# Side-chain changes at a minibinder interface with a bacterial HEPN domain protein

The site on this bacterial HEPN domain-containing protein poses a problem of mixed chemistry. Carboxylates that are well solvated in water lie beside arginines, aromatic rings and a loop with exposed backbone. A binder must cover the nonpolar surface while compensating the polar groups it buries. Here a 92-residue minibinder meets the site with two helices. All structures and binding outcomes described are computed predictions, not measurements.

Target sequence: MNKKVEPSVAEEWLKIARKDWQRIGRNLRAHDLEAGAFFLQQSLEKYLKAFLLSQEWKLRKIHELDALLDEALRHDPALEVFRDLCERVSGYYFAERYPPLGAFDLDPEDLREDLKAARSFVKTMFPDEKLGRS

Starting binder sequence: SERRKESYLKQAKELIGFLAAAETEQEVADILEYLFWVVRRLLKEFGQDNPYFQRMRELLYQIQGAGPEERQRLTRELARTRDEGAAYVRSQ

A model of the two together, with the target as the first chain:
């Protein structure tokens, strides 16, 4: 009978995903919408990796949410409903990576809608996950 | 949403401007990656068979393989195509 000694790789990725999730709320409270949106993308990337690793997926160097979702569909085809969310949220990564499009037009209402869908996405992957308000 | 559709149209316009002004191949590559994403969003929002946004995608592939002089010409065509596509979808 083996004793658990260390958290699984999936659990380590969950820890990081949760840290990024908390950063969403912290940045929104600090009135930094762009940083909040960036950490939304970061958190979802890590939650997707945690989900895949929990399904014994071999860790790969994939950063695009669409590609990670493609892998996740092999384990849960119902996740396809979140494809548009994954595509939308990738924009928050692009906006931060490229020096600012001066008037990058991040609407607080759009971000709120994306956060609502993201909660559902995370809950579908991890039904017991407790997510704070953002 | 309708606001998100308009945002993608505006992002395309700004990125094409940055592409025209890019000074390094790394800048070109970074801007093209972002533009490919924007055009994919436009096709999703306005229809996969939209001829203007399909043509924009074709132009992006050509720009990706082009030298500086040809890229400049293709970037002007891309700007025209984006403007025509935006006018078309706004008139619907």
């Amino acid at each position: 009978m083996n004793k658990k000694v260390e958290p699984s790789v999936a659990e380590e990725w969950l820890k990081i995903a949760r840290k990024d999730w908390q950063r969403i709320g912290r940045n929104l409270r600090a009135h930094d919408l762009e940083a909040g949106a960036f950490f939304l993308q970061q958190s979802l990337e890590k939650y997707l990796k945690a989900f895949l690793l929990s399904q014994e997926w071999k860790l790969r160097k994939i950063h695009e949410l669409d590609a990670l979702l493609d892998e996740a569909l092999r384990h849960d085809p119902a996740l396809e409903v979140f494809r548009d969310l994954c595509e939308r949220v990738s924009g928050y990564y692009f906006a931060e990576r490229y020096p600012p499009l001066g008037a990058f037009d991040l609407d607080p209402e759009d971000l709120r809608e994306d956060l609502k869908a993201a909660r559902s996405f995370v809950k579908t992957m991890f039904p017991d996950e407790k997510l704070g308000r953002s | 949403s309708e606001r998100r559709k308009e945002s993608y149209l505006k992002q395309a316009k700004e990125l094409i401007g940055f592409l025209a002004a890019a000074e390094t191949e790394q800048e070109v590559a970074d801007i093209l990656e972002y533009l490919f994403w924007v055009v994919r969003r436009l096709l999703k929002e306005f229809g996969q068979d939209n001829p203007y946004f399909q043509r924009m995608r074709e132009l992006l592939y050509q720009i990706q393989g082009a030298g500086p002089e040809e890229r400049q010409r293709l970037t002007r065509e891309l700007a025209r195509t984006r403007d025509e596509g935006a006018a078309y979808v706004r008139s619907q």

Each step changes the reference, meaning the best design so far, and is compared with it. Changes are always in the binder, and target residues are labelled as such.

## The acidic patches and their surroundings

Step 1 makes R3Q/R40Y in the starting design, where Arg3 forms salt bridges with target Asp105, Asp107 and Asp110, and Arg40 with target Asp66. If this pair is introduced, binding is predicted to weaken greatly. The variant has no reliable placement on the target. Removing positive charge at two separate acidic patches may be responsible, but neither change is isolated.

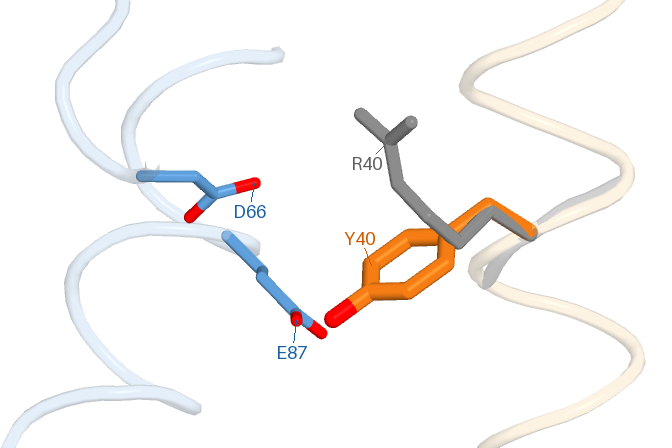
R40Y near target Asp66 and Glu87, with the variant laid onto the reference pose, the old side chain gray, the new one orange and target residues blue. Throughout, dashed lines are the polar contacts of just the one model drawn; only those that persist from model to model count as bonds in the text.

Step 2 makes D30T/R41E. Asp30 pairs with target Arg97 and rests against target Tyr98, while Arg41 bridges to target Asp84 and Glu87. After these changes, the binder is expected to bind more loosely. Its position is uncertain, though a carboxylate at 41 would plausibly be repelled by the acids it faces.

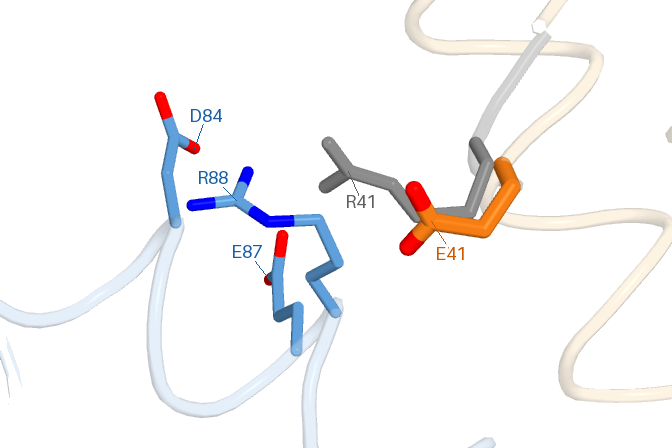
R41E beside target Asp84, Glu87 and Arg88.

Step 3 makes E14W/R41N. Glu14 only grazes target Leu101, Gly102 and Ala103, whereas Arg41 lies along target Glu87. Under this pair, predicted binding is far worse. No dependable pose emerges. Asparagine may be too short and polar to replace the arginine stem, and the bulky tryptophan could add its own cost.

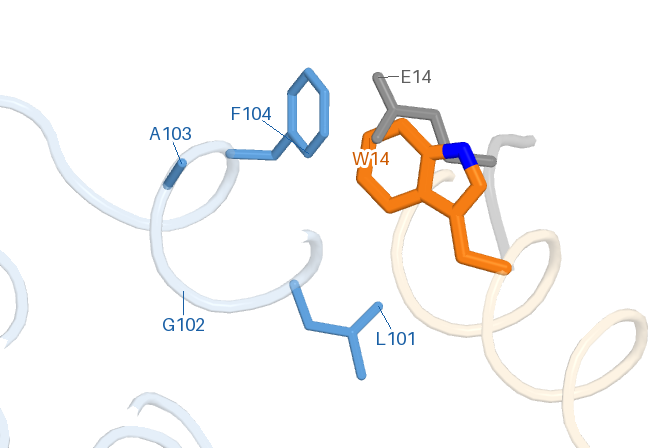
E14W beside target Leu101, Gly102, Ala103 and Phe104.

Step 4, S7K/R41Y, replaces Ser7, in marginal contact with target Asp105, and again Arg41, the partner of target Asp84 and Glu87. Modelled binding, given these changes, drops sharply. The complex is poorly defined, so it is only an inference that a rigid ring fits badly where a flexible chain lay.

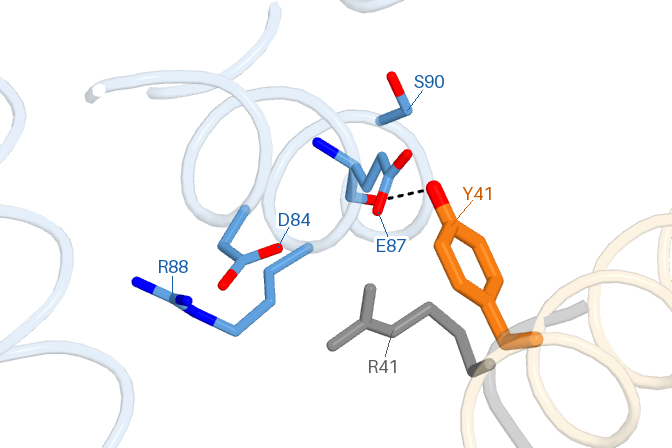
R41Y beside target Asp84, Glu87, Arg88 and Ser90.

Step 5 makes Y8Q/R40I. Tyr8 has no persistent target contact, and Arg40 pairs with target Asp66. If both are replaced, binding is predicted to weaken greatly. No trustworthy contacts can be read. Branched, nonpolar isoleucine may suit the acidic surroundings poorly, or Tyr8 may support the binder's own fold.

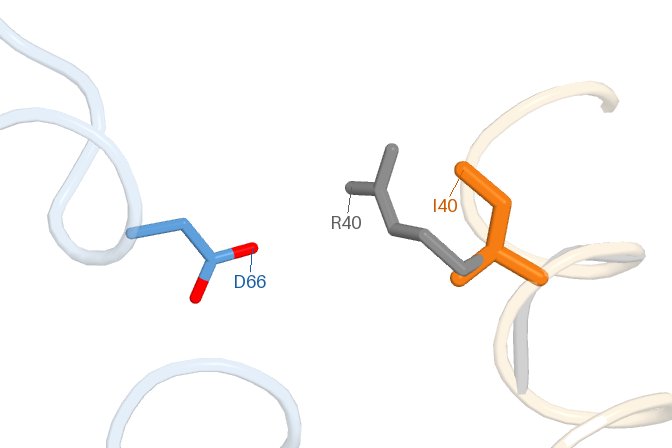
R40I near target Asp66, with the variant laid onto the reference pose.

Step 6, R40H/R41M, replaces both the arginine paired with target Asp66 and the one paired with target Asp84 and Glu87. After these changes, the binder is expected to bind more tightly. His40 hydrogen bonds to target Glu87, and Met41 lies against target Glu87 and Arg88. The original salt bridges thus appear dispensable, perhaps because methionine covers the aliphatic stems of those residues without bringing a positive charge near target Arg88. Both changes enter the reference, and they share the credit.

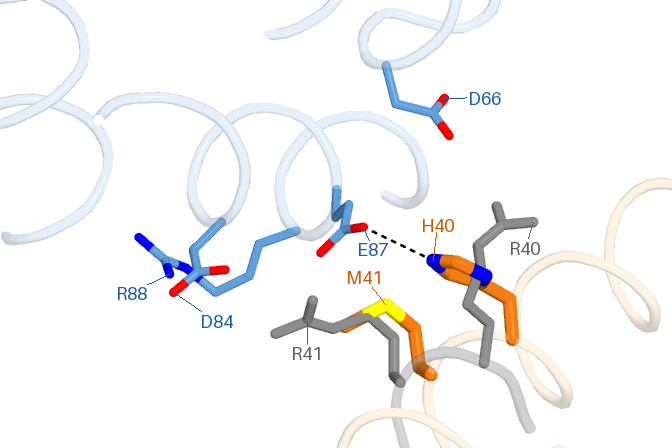
R40H/R41M among target Asp66, Asp84, Glu87 and Arg88.

## The surface around target Phe94 and Leu101

Step 7 makes E6R/Y34V. Glu6 has no lasting partner on the target, while Tyr34 contacts target Phe94 and Leu101. Under this pair, computed binding is worse. Arg6 also finds no partner, and Val34 reaches only target Phe94. Reduced nonpolar coverage is the likely cost, despite new packing of Leu15 against target Leu101 and His40 against target Glu87.

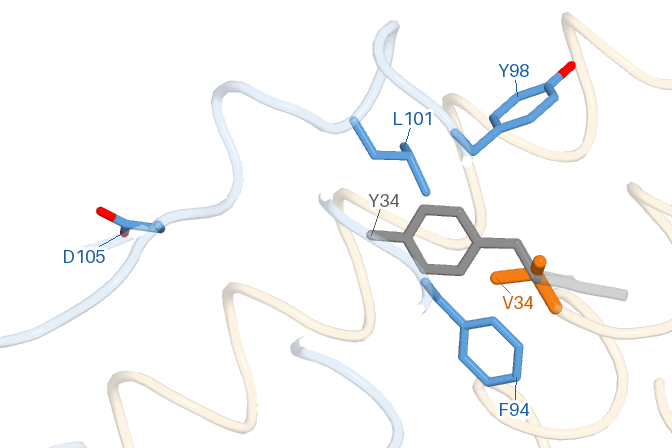
Y34V beside target Phe94, Tyr98, Leu101 and Asp105.

Step 8 makes F18K/H40K. Phe18 just brushes target Pro100, and His40 hydrogen bonds to target Glu87. Predicted binding, given these changes, rises. Lys18 and Leu15 now meet target Leu101, and Lys40 restores the salt bridge to target Asp66. Lysine seems to offer its hydrocarbon stem at one position and its charge at the other, although their shares are unresolved. Both are carried forward.

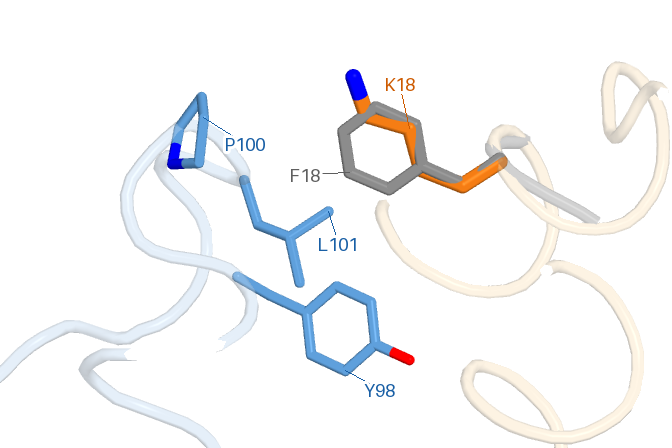
F18K beside target Tyr98, Pro100 and Leu101.

Step 9 makes E14M/E33Q. Glu14 rests on target Leu101 and Ala103, and Glu33 on target Phe94. If these changes are introduced, binding is predicted to stay about the same. Met14 retains target Ala103 and Gln33 retains target Phe94, suggesting that neither charge is essential. Asp30 loses a backbone hydrogen bond to target Tyr98, and Tyr34 withdraws from target Tyr98 and Leu101. The reference stands.

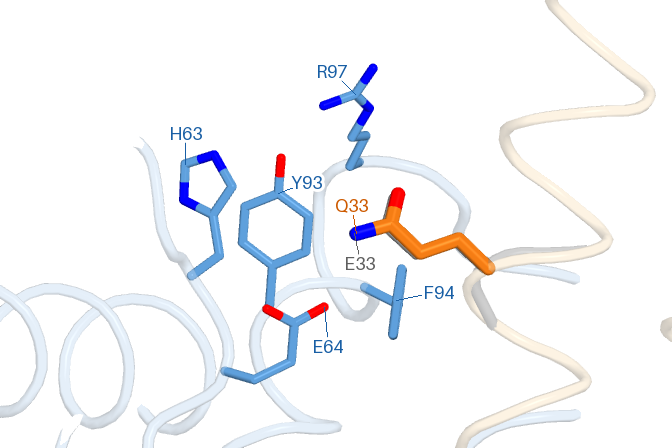
E33Q among target His63, Glu64, Tyr93, Phe94 and Arg97.

Step 10 makes D30I/W37L. Asp30 engages target Arg97 and Tyr98. Trp37 covers target Arg88, Ser90, Gly91 and Phe94 and hydrogen bonds to the backbone of target Glu87. Under this pair, modelled binding is far worse. Ile30 keeps only packing against target Tyr98, and Leu37 only against target Ser90 and Phe94. New polar contacts from Arg4 and Lys40 do not compensate. Leucine probably cannot fill the space over the glycine as a flat indole does, though losses at position 30 may contribute.

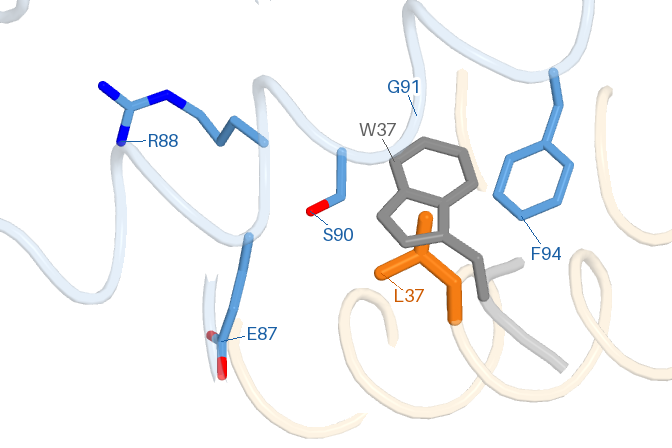
W37L beside target Glu87, Arg88, Ser90, Gly91 and Phe94.

Step 11, K10M, replaces a lysine that skims target Ala103. After this change, the binder is expected to bind as before. Met10 makes no stable target contact, consistent with a peripheral position. Tyr34 gains target Ala103, while Arg4 loses some packing and its bridge to target Asp114. The change is not retained.

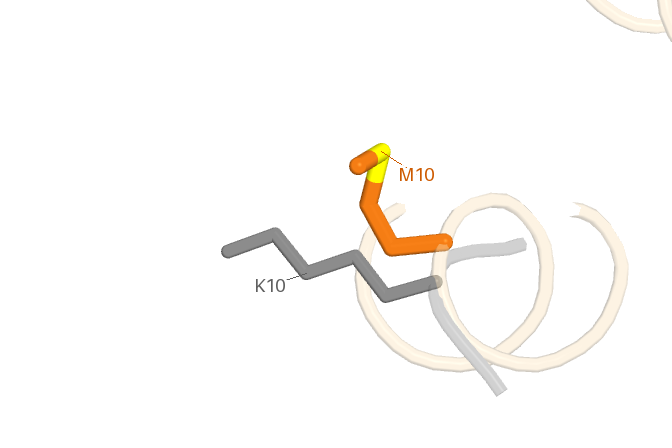
K10M, with no target residue close enough to be drawn.

## Helix 1 and the flanks of helix 2

Step 12 makes S7P/M41Q. Ser7 lightly contacts target Asp105, and Met41 lies across target Glu87 and Arg88. Computed binding, given this pair, drops steeply. The binder cannot be placed with confidence. Proline may disrupt helix 1, and glutamine puts a polar amide where methionine supplied nonpolar contact.

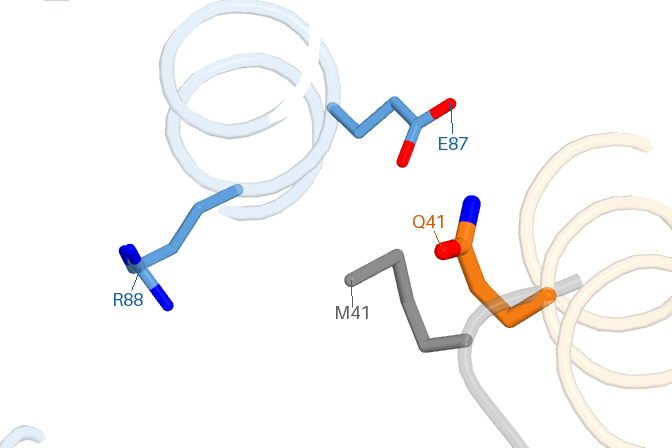
M41Q beside target Glu87 and Arg88.

Step 13 makes R4I alone. Arg4 bridges to target Asp110 and Asp114, while also lying against the like-charged target Arg88. If isoleucine is introduced, binding is predicted to weaken. Ile4 scarcely reaches target Asp110, which suggests that the length and ion pairing of arginine outweigh any repulsion.

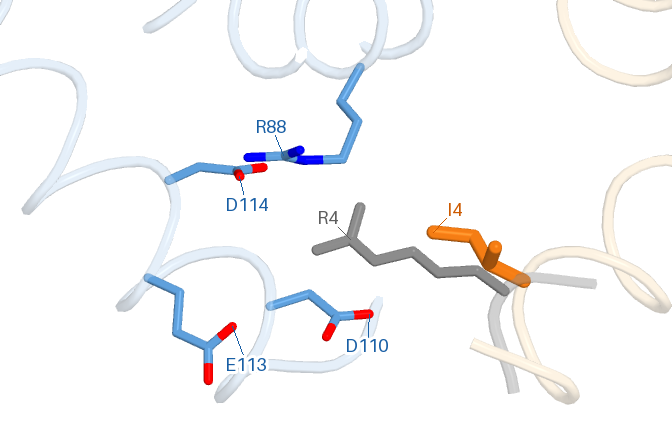
R4I among target Arg88, Asp110, Glu113 and Asp114.

Step 14 makes K10F/E14I. Lys10 sits at the fringe of target Ala103, and Glu14 contacts target Leu101 and Ala103. After these changes, the binder is expected to bind more loosely. Phe10 only grazes target Phe104, Ile14 keeps target Leu101 alone, and Arg4 loses packing on target Asp110 and its bridge to target Asp114. The added hydrophobic surface seems to find little to cover. Similar Arg4 losses are tolerated in step 11, so the contacts explain this only partly.

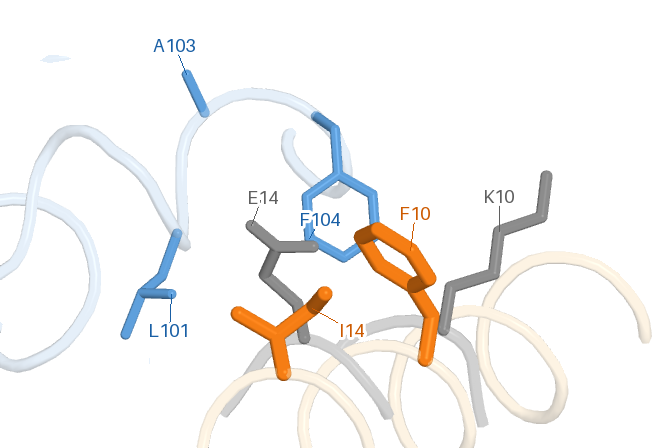
K10F/E14I beside target Leu101, Ala103 and Phe104.

Step 15, M41H, changes only the methionine that covers target Glu87 and Arg88. Under this change, predicted binding is far worse. No reliable pose remains. The effect here belongs to position 41 alone, and suggests that a long, flexible chain such as methionine or arginine fits where a short polar ring does not.

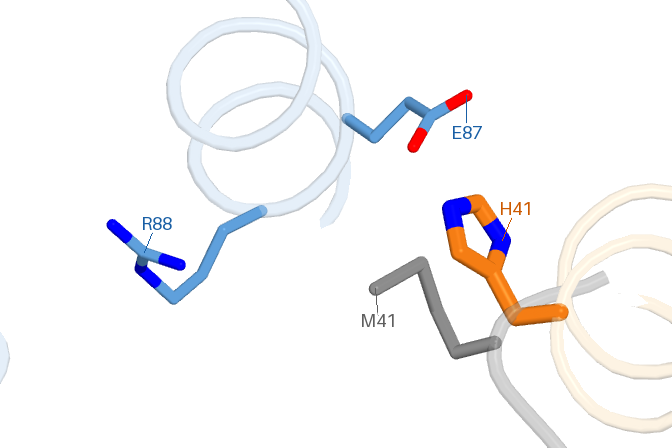
M41H beside target Glu87 and Arg88.

Step 16 makes R3Y/Y34A. Arg3 pairs with target Asp105, Asp107 and Asp110, and Tyr34 contacts target Phe94, Tyr98, Leu101 and Phe104. Modelled binding, given these changes, drops. Tyr3 merely rests on target Asp107, Ala34 keeps only target Phe94, and Asp30 loses its packing against target Tyr98. Lost charge pairing, lost aromatic coverage or both could account for this.

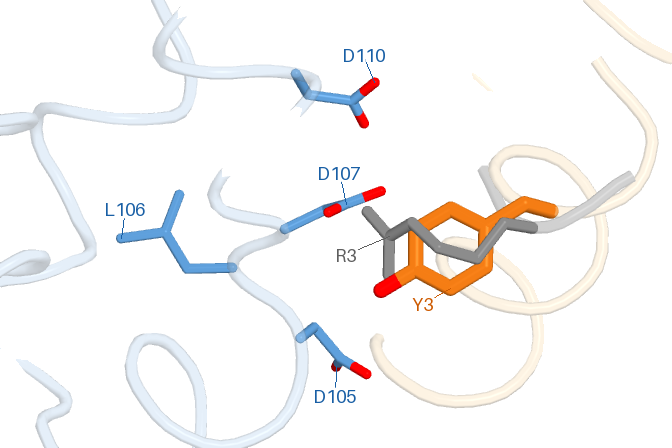
R3Y beside target Asp105, Leu106, Asp107 and Asp110.

Step 17 makes D30S/K44T. Asp30 forms a salt bridge with target Arg97 and contacts target Tyr98, while Lys44 bridges to target Asp84 and Glu87. If both are replaced, binding is predicted to weaken. Ser30 hydrogen bonds to target Arg97 and still meets target Tyr98, but Thr44 hardly reaches target Glu87. Position 44 loses more and may be the larger cost, though it is not tested alone.

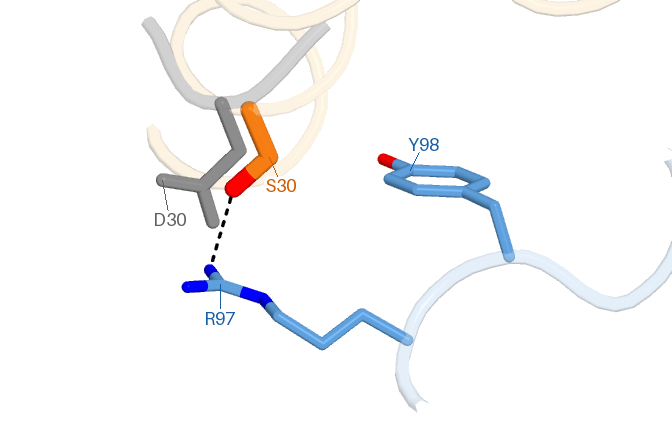
D30S beside target Arg97 and Tyr98.

Step 18, Q11K, replaces a glutamine that lies against target Phe104. After this change, the binder is expected to bind more tightly. Lys11 keeps that contact and hydrogen bonds to the backbone of target Leu101 and Ala103, so its ammonium group plausibly satisfies exposed loop carbonyls. Elsewhere, Ser1 gains a hydrogen bond to target Asp110, and Arg4 exchanges its bridge to that residue for hydrogen bonds to its backbone and to target Tyr92. Asp30 loses its polar contacts with target Arg97 and Tyr98. Q11K is retained.

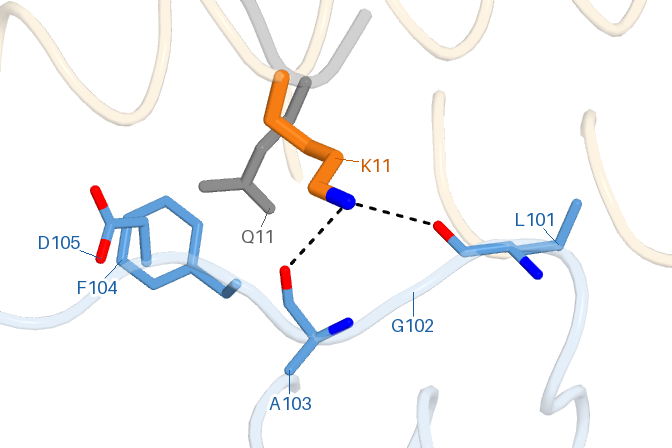
Q11K beside the target loop from Leu101 to Asp105.

## The whole interface

The best design overall is that of step 18. It differs from the start by Q11K/F18K/R40K/R41M, is predicted to bind far better, and has a confidently modelled interface.

Final binder sequence: SERRKESYLKKAKELIGKLAAAETEQEVADILEYLFWVVKMLLKEFGQDNPYFQRMRELLYQIQGAGPEERQRLTRELARTRDEGAAYVRSQ

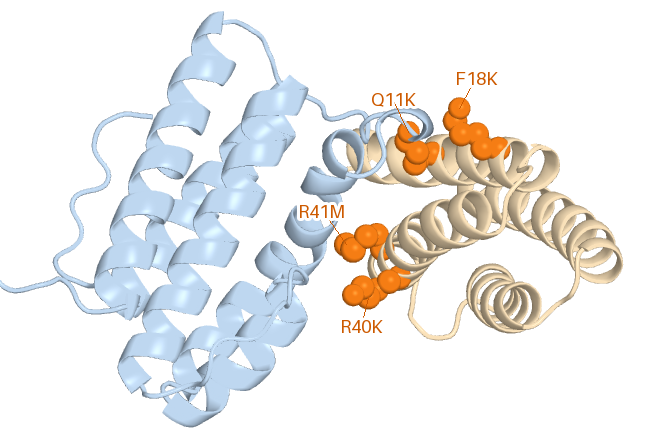
The whole final complex, with the target pale blue, the binder pale orange and side chains that differ from the start as orange spheres.

At the centre of the site, the predictions favor large aromatic residues: Trp37 over target Gly91 and Phe94, and Tyr34 between target Phe94 and Leu101. Designs that shrink either fare worse, although each also carries a second change. Position 41 is best served by flexible, nonpolar methionine against target Glu87 and Arg88, despite the charges around it.

Around this centre, the predictions favor long cationic side chains. Arg3 and Arg4 face the acidic patch of target Asp107, Asp110 and Asp114, Lys40 pairs with target Asp66, and Lys44 with target Asp84 and Glu87. Lys11 and Lys18 combine packing with hydrogen bonds to the backbone of the target segment from Pro100 to Phe104. Among these, only Arg4 and Lys11 are supported by single changes.

The predictions disfavor rings or shorter polar residues at 41, tyrosine or isoleucine at 40, proline within helix 1, and loss of the cations at 3, 4 and 44, with most of that evidence coming from paired changes. Added hydrophobic residues at 10 and 14 bring no predicted benefit in the combinations tried.